Side-chain substitutions in an antibody Fv directed at ribosomal protein uL18

A tyrosine on the β-sheet of large ribosomal subunit protein uL18 marked the site examined here, offering a binder both an aromatic face and a hydroxyl. Around it lay hydrophobic and polar strand residues, bordered by loops. The binder was an antibody Fv. Every structure and binding outcome described here was computed, and none was measured.

Target sequence: MKSNDIKKKRRLRRKLSVRKEISGTPDKPRMTVTKSLKHIYAQIIDDEQGKTLAFASTLNKDVAEKVTPKTKKIEKSKLVGAAIAKAAIEKNIKKVAFDRNGYLYHGRIKALADAARENGLEF

Starting Fv: VH: EVQLVESGGGLVQPGGSLRLSCAASGFIFNVAFMNWVRQAPGKGLEWVGQIKMIFFEYTTHYAESVKGRFTISRDDSKNSLYLQMNSLKTEDTAVYYCARTEPFVPPLMYWGQGTTVTVSS VL: DIVMTQTPLSLSVTPGQPASISCKSSQSLVDDEGKRLLNWVLQKPGQSPQRLIYEVSHRYSGVPDRFSGSGSGTDFTLKISRVEAEDVGVYYCMQSLKLYTFGQGTKLEIK

Co-folded model of the target and the binder:
């Protein structure tokens, strides 16, 4: 797959969400997700400071160690969801404002979100 | 508190090489796109290059004036950014700053103090 | 390549008076989401650069509200409503649509 296809998909998602104005604060930071064909990434942001408070991805060591060639994309998304929730809770973050980043709430995005909730995040 | 501390500057002859380092603390280095920006004596700011984070496969981009001569790398385990400068020219004389950008965050939020590189015979 | 042109290159202002700095880009700075990716950076004497404004008019946290940004088309303006002694330094506009390009800087001095 070519880098051009990934950029086209990201541009379309942004256009579909053009009026979305979710902003995070220190008390309820913004959690956003990004996916590619092979990977998924979650980030919790304090928009007032312009500072990432926590992140997790399929490429992080603690997640990648649990992945095999047989691991399905949905299962990888659940691992990332658990990882972002653990990282957030270690920093005393329990509530987030979920920013789907233009993605529909199903499939890999839903799997990540459900696992994050199961592991203690409220949104 | 976010801190970025550059080091490795010095005097070098034209054609020589030098490696700069930037030590980062007070933020999650692994999510950052890291940048080098330089300022020649008495001149304005010039962006030199950027290295992205692991989700973006550490892709690098360079200003045309340094392509083929400069290489940006990072070591996430050491929270460190590097600039390898080869085939140095007198025009490369400048203060070199490291600066942080993150995905979904406004660019160049935080800057280091700078390290001075002088390329002179 | 996007060229950023600032005017004036030098500005002397009586304390308490307003200041205005212009920046022009050689092309549109509008991204796919309709955001205008024009930023302002300040370098105080003897210091490294620091952030001021993003997306034309949004102040970073900690930036005093006497700083404001505006723009129309490819023309952008930074205004300081009442200049204070701590505002001296060199102001740069910067495009962030295609990597980064800085204007040449405007030196603000107190007279």
């Amino acid at each position: 797959m070519k880098s051009n296809d990934i950029k086209k998909k990201r541009r379309l998602r942004r256009k579909l969400s053009v009026r979305k104005e979710i902003s995070g604060t220190p008390d309820k930071p913004r959690m956003t997700v990004t996916k590619s064909l092979k990977h998924i990434y979650a980030q919790i942001i304090d928009d007032e400071q312009g500072k990432t408070l926590a992140f997790a991805s399929t490429l992080n060591k603690d997640v990648a160690e649990k992945v095999t060639p047989k691991t399905k994309k949905i299962e990888k998304s659940k691992l990332v969801g658990a990882a972002i929730a653990k990282a957030a809770i270690e920093k005393n973050i329990k509530k987030v404002a979920f920013d789907r980043n233009g993605y529909l709430y199903h499939g890999r995005i839903k799997a990540l979100a459900d696992a994050a909730r199961e592991n203690g995040l409220e949104f | 508190e976010v801190q970025l501390v550059e080091s490795g500057g010095g005097l070098v002859q034209p054609g020589g090489s030098l490696r700069l380092s930037c030590a980062a603390s007070g933020f999650i280095f692994n999510v950052a796109f890291m940048n080098w920006v330089r300022q020649a004596p008495g001149k304005g700011l010039e962006w030199v290059g950027q290295i992205k984070m692991i989700f973006f496969e550490y892709t690098t981009h360079y200003a045309e004036s340094v392509k083929g001569r400069f290489t940006i790398s990072r070591d996430d385990s050491k929270n460190s950014l590097y600039l390898q400068m080869n085939s140095l020219k007198t025009e490369d004389t400048a203060v070199y700053y490291c600066a942080r950008t993150e995905p979904f965050v406004p660019p160049l939020m935080y800057w280091g103090q700078g390290t001075t590189v002088t390329v002179s015979s | 390549d996007i060229v950023m042109t600032q005017t004036p290159l030098s500005l002397s202002v009586t304390p308490g008076q307003p200041a205005s700095i212009s920046c022009k880009s050689s092309q549109s700075l509008v991204d796919d989401e309709g955001k205008r990716l024009l930023n302002w950076v300040l370098q105080k004497p003897g210091q490294s650069p620091q952030r001021l404004i993003y997306e034309v008019s949004h102040r970073y946290s900690g930036v005093p509200d006497r700083f404001s940004g505006s723009g129309s088309g490819t023309d952008f303006t930074l205004k300081i409503s009442r200049v204070e002694a701590e505002d001296v330094g060199v102001y740069y506009c910067m495009q962030s649509l295609k990597l980064y390009t800085f204007g040449q800087g405007t030196k603000l001095e107190i007279k």

Residues are numbered sequentially along each chain, and those of the binder are labelled heavy or light. In the starting model, heavy Met53 and Phe55 of CDR-H2 lay against that tyrosine, target Tyr41. CDR-H1 covered target Thr52 and Phe55, while CDR-H3 hydrogen-bonded to target Arg30, Gln43, Gln49, Gly50 and Thr52, mostly at their backbones. Each trial modified the best design so far, the incumbent, and was compared with it.

Trial 1, heavy Ile54Glu + light Glu33Lys, was predicted to give a better binder than the starting design. Heavy Glu54 rested against target Leu59 as the isoleucine had. Light Glu33 had lacked a stable partner, whereas the lysine donated a hydrogen bond to target Asn101. That bond was a plausible source of the gain, although this trial could not separate the substitutions. Both were carried forward.

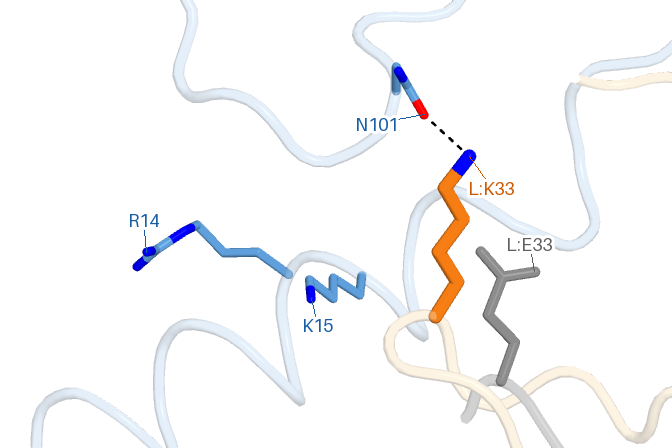
Light Glu33Lys is shown with target Arg14, Lys15 and Asn101, with the old side chain in gray, the new one in orange and target residues in blue. Dashes in these pictures mark polar contacts in a single prediction; only those that persist from model to model count as bonds in the text.

Following heavy Phe56Ser + Phe104Tyr in trial 2, the target was expected to be bound less well than by the incumbent. Heavy Ser56 lost the ring's faint contact with target Thr34 and Tyr41. Heavy Tyr104 kept the phenylalanine's contacts and added hydrogen bonds to target Thr34 and Asn101, while heavy Met109 left target Gly50. The new bonds apparently did not repay the lost packing, and the pair was dropped.

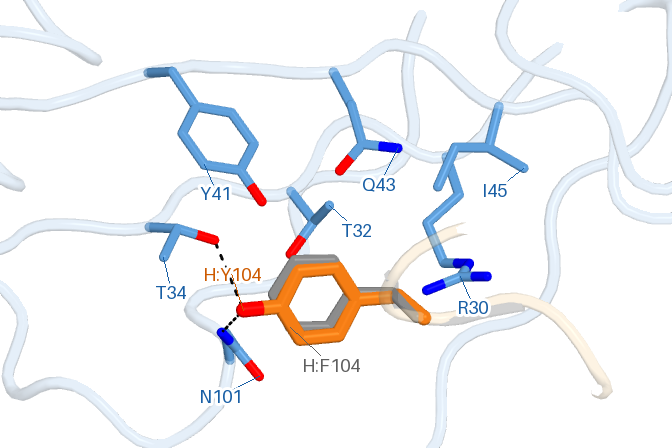
Heavy Phe104Tyr is shown with target Arg30, Thr32, Thr34 and Asn101.

The Fv bearing heavy Val31Gln + Arg100Tyr, in trial 3, was modelled to engage the target far less tightly and was rejected. Heavy Gln31 retained the valine's contact with target Phe55 but not with Thr52. Heavy Tyr100 did not replace the arginine's hydrogen bond to the target Gly50 backbone. The Fv also shifted, loosening CDR-H1 from target Lys51 and Thr52 and bringing light Lys35 near the like charge of target Arg30.

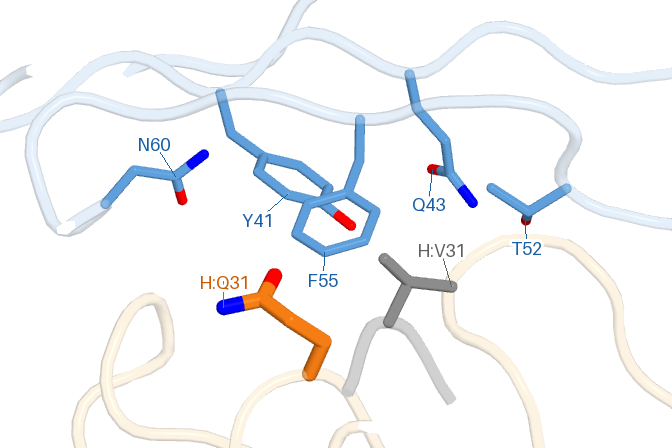
Heavy Val31Gln is shown with target Gln43, Thr52 and Phe55.

Trial 4 concerned heavy Phe104Ile + Tyr110Val, which greatly hurt predicted binding and was discarded. Heavy Phe104 had lain against target Thr32 and Asn101, and heavy Tyr110 had hydrogen-bonded to the target Gln49 backbone. Shorter, β-branched side chains might reproduce neither interaction, but the variant could not be placed reliably on the target, so its contacts were unknown.

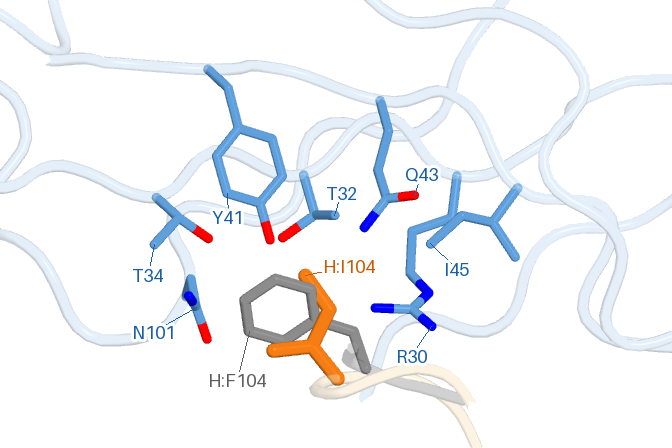
Heavy Phe104Ile is shown with target Arg30, Thr32, Tyr41 and Asn101.

Trial 5, heavy Ile28Phe + heavy Val31Ser + light Asp32Glu, gave a poorer predicted binder and was not retained. Both new heavy residues touched target Phe55, but neither covered target Thr52 as their aliphatic predecessors had. Heavy Arg100 and Tyr110 also lost their bonds to the target backbone. Light Glu32 preserved the salt bridge to target Lys15 and added contact with Leu12, which suggested that the cost lay in the heavy chain.

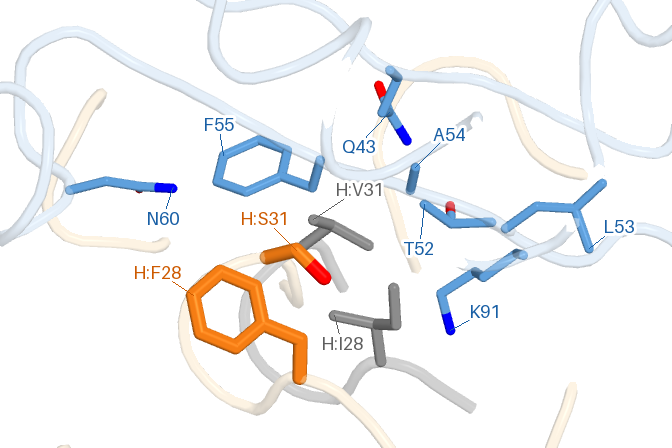
Heavy Ile28Phe + Val31Ser is shown with target Thr52, Ala54 and Phe55.

After light Asp32Lys + Gly34Glu in trial 6, the target was predicted to be bound about as well as by the incumbent, which stayed in place. Light position 32 lost its salt bridge to target Lys15, and position 34 lost its backbone hydrogen bond to target Arg19. These contacts seemed to contribute little net binding, as is common for polar pairs that compete with water.

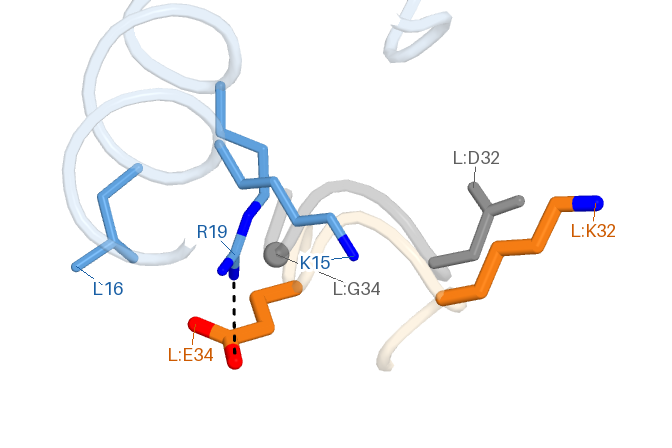
Light Asp32Lys + Gly34Glu is shown with target Lys15, Leu16 and Arg19.

In trial 7, the Fv bearing the reversion light Lys33Glu was computed to engage the target less tightly. The glutamate formed a salt bridge with target Lys15, but the hydrogen bond to target Asn101 disappeared. This single substitution isolated part of trial 1 and supported a contribution from the lysine, probably because its long side chain could carry a donor to Asn101. Light Lys33 was kept.

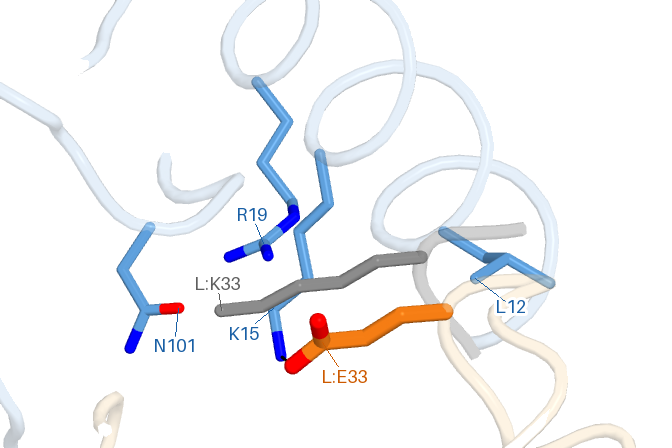
Light Lys33Glu is shown with target Lys15, Arg19 and Asn101.

Trial 8 introduced heavy Pro107Arg, which greatly helped predicted binding. The proline had made no lasting contact, whereas the arginine hydrogen-bonded to the backbone of target Asp47. With Glu48 adjacent, this acidic target loop was a natural setting for a positive side chain. The Fv also moved, bringing heavy Phe55, Pro103 and Phe104 to target Leu59, Gln43 and Tyr41, respectively, as CDR-H1 withdrew from target Lys51 and Thr52. The gain may have reflected both the new bond and this reseating. The variant became the incumbent.

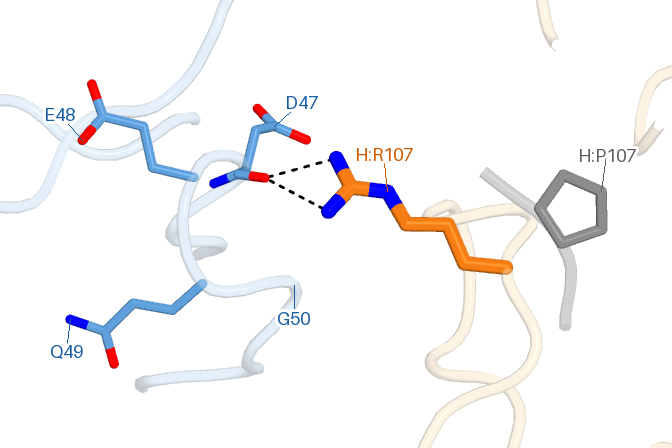
Heavy Pro107Arg is shown with target Asp47, Glu48, Gln49 and Gly50.

Trial 9, heavy Phe104Asn, yielded a poorer predicted binder and was not adopted. The asparagine kept the backbone bond to target Arg30 and the contact with Thr32. It exchanged ring packing against target Thr34 and Tyr41 for hydrogen bonds to both and to Gln43, while heavy Glu102 lost its bond to the target Thr52 backbone. That loss, or the cost of stripping water from an amide, may have outweighed the new bonds in this background.

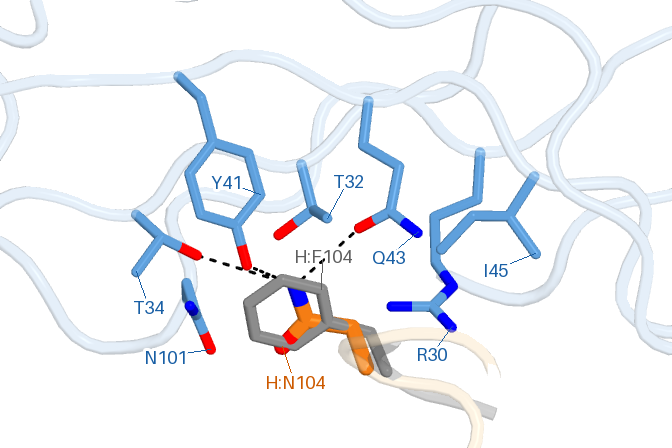
Heavy Phe104Asn is shown with target Thr32, Thr34, Tyr41 and Gln43.

Following heavy Met109Thr in trial 10, the target was expected to be bound less well, and the incumbent stood. The methionine had lain against target Gly50, which the shorter threonine only grazed here, and light Asp32 lost its salt bridge to target Lys15. However, heavy Arg100, heavy Tyr110 and light Lys33 all gained hydrogen bonds, so the contacts did not fully explain the decline.

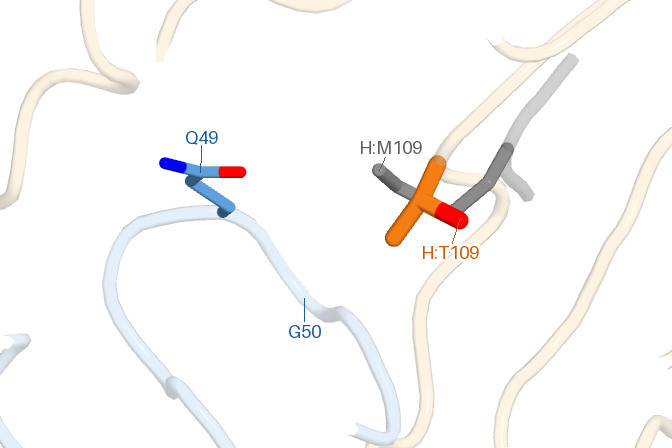
Heavy Met109Thr is shown with target Gln49 and Gly50.

The Fv bearing heavy Asn30Tyr + Phe104Asn + Met109Thr, in trial 11, was modelled to engage the target more tightly than the incumbent. Heavy Tyr30 lay against target Phe55, where the asparagine had held no stable contact. Heavy Asn104 hydrogen-bonded to target Thr34, Gln43 and Asn101, and heavy Thr109 maintained contact with target Gly50. Heavy Ile28 left target Phe55, but heavy Met53 reached it, and heavy Phe56 settled against target Tyr41.

Two of these substitutions had each been unfavorable alone. Added aromatic packing may have seated the Fv so that the smaller polar residues fitted, but heavy Asn30Tyr was never tested separately, and the gain belonged to the combination. All three were carried forward.

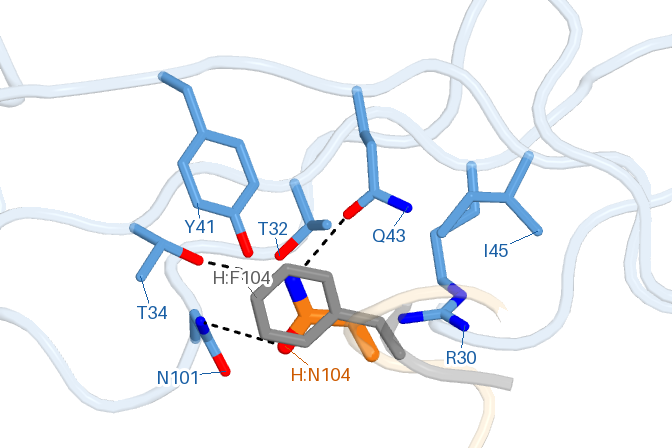
Heavy Phe104Asn is shown with target Arg30, Thr34, Gln43 and Asn101.

Trial 12 combined heavy Val31Phe + heavy Glu102Tyr + light Tyr54Thr, which hurt predicted binding and was set aside. Heavy Phe31 extended the valine's reach to target Tyr41, Gln43 and Thr52. Heavy Tyr102, however, lost the glutamate's hydrogen bonds to the backbone and side chain of target Thr52. Light Thr54 no longer touched target Asp47 and Glu48, and heavy Arg107 lost the salt bridge it had by then formed with Asp47. Wider packing apparently could not replace these interactions.

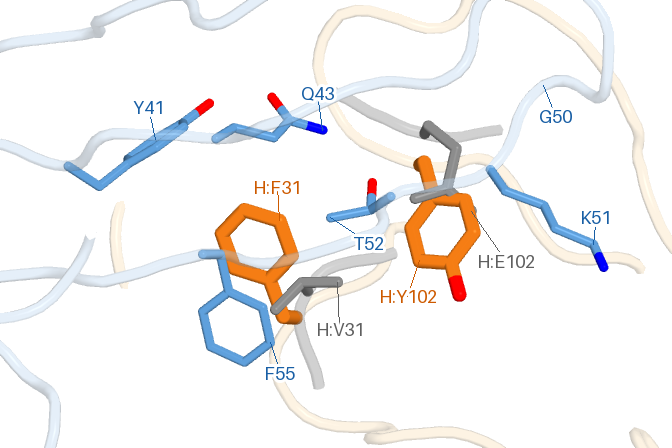
Heavy Val31Phe + Glu102Tyr is shown with target Tyr41, Lys51, Thr52 and Phe55.

Trial 13, heavy Thr109Ser + light Tyr54Leu + light Tyr60Phe, was predicted to give a poorer binder and was rejected. Lacking the threonine's methyl group, heavy Ser109 lost contact with target Gly50, and light Leu54 did not cover target Asp47 and Glu48. Light Phe60 moved onto target Gln49, but the heavy Arg107 salt bridge and the backbone bond between light Ser61 and target Glu48 were lost. As in trial 12, a looser hold on the acidic loop was a plausible cause.

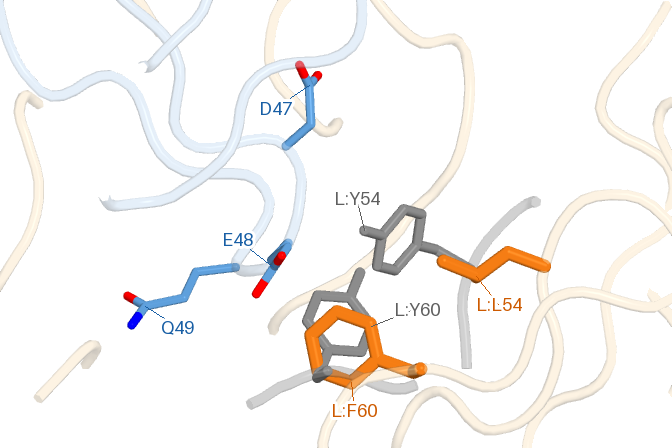
Light Tyr54Leu + Tyr60Phe is shown with target Asp47, Glu48 and Gln49.

After heavy Tyr110Trp + light Ser61Phe in trial 14, the target was expected to be bound about as well as by the incumbent, which was retained. Heavy Trp110 only brushed target Gln49 and Gly50 and lacked the tyrosine's hydrogen bond. Light Phe61 kept the bond to target Glu48, presumably because it involved only backbone atoms.

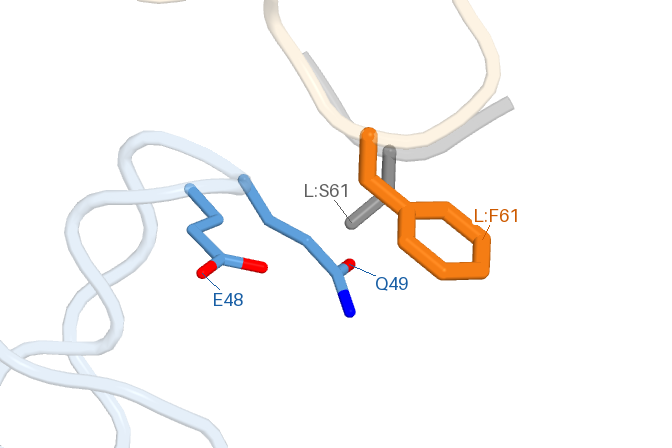
Light Ser61Phe is shown with target Glu48 and Gln49.

The best design overall was that of trial 11, which was predicted to bind far better than the start and had a confidently modelled interface. It carried heavy Asn30Tyr + Ile54Glu + Phe104Asn + Pro107Arg + Met109Thr, together with light Glu33Lys.

Final Fv: VH: EVQLVESGGGLVQPGGSLRLSCAASGFIFYVAFMNWVRQAPGKGLEWVGQIKMEFFEYTTHYAESVKGRFTISRDDSKNSLYLQMNSLKTEDTAVYYCARTEPNVPRLTYWGQGTTVTVSS VL: DIVMTQTPLSLSVTPGQPASISCKSSQSLVDDKGKRLLNWVLQKPGQSPQRLIYEVSHRYSGVPDRFSGSGSGTDFTLKISRVEAEDVGVYYCMQSLKLYTFGQGTKLEIK

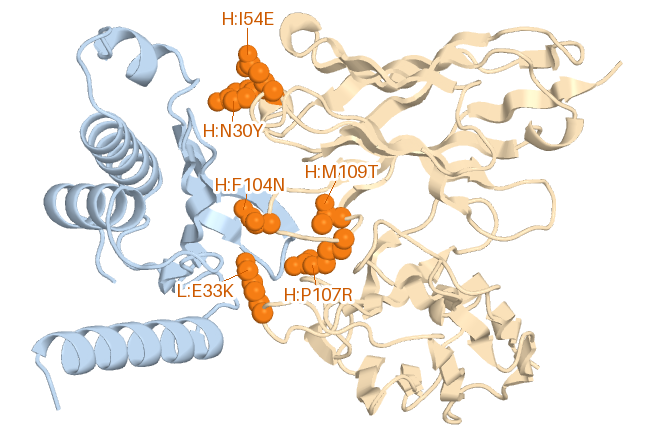
The whole final complex is shown with the target in pale blue, the binder in pale orange and the side chains that differ from the start as orange spheres.

Taken together, the predictions favored a binder that covered the target's sheet while holding its acidic loop. On the sheet, aromatic and hydrophobic side chains at heavy 30, 31, 53, 55 and 56 covered target Tyr41 and Phe55, and heavy Glu102 accepted hydrogen bonds from target Thr52. At the loop, arginine at heavy 107 gave the clearest single gain, accompanied by light Tyr54 against target Asp47 and Glu48 and by a heavy 109 side chain able to reach target Gly50. Light 33 favored lysine over glutamate, and in the final model it met target Asp99 and Asn101 despite the nearby charge of Arg30.

Heavy 104 and 109 depended on context: phenylalanine and methionine were preferred in single comparisons, and asparagine and threonine succeeded only together and alongside heavy Tyr30. The predictions disfavored combinations that replaced heavy Val31, Arg100 or Glu102, or that removed the rings at heavy 56, heavy 110 or light 54, although none of these effects was isolated. Additional hydrogen bonds or salt bridges were not in themselves a reliable sign of better predicted binding.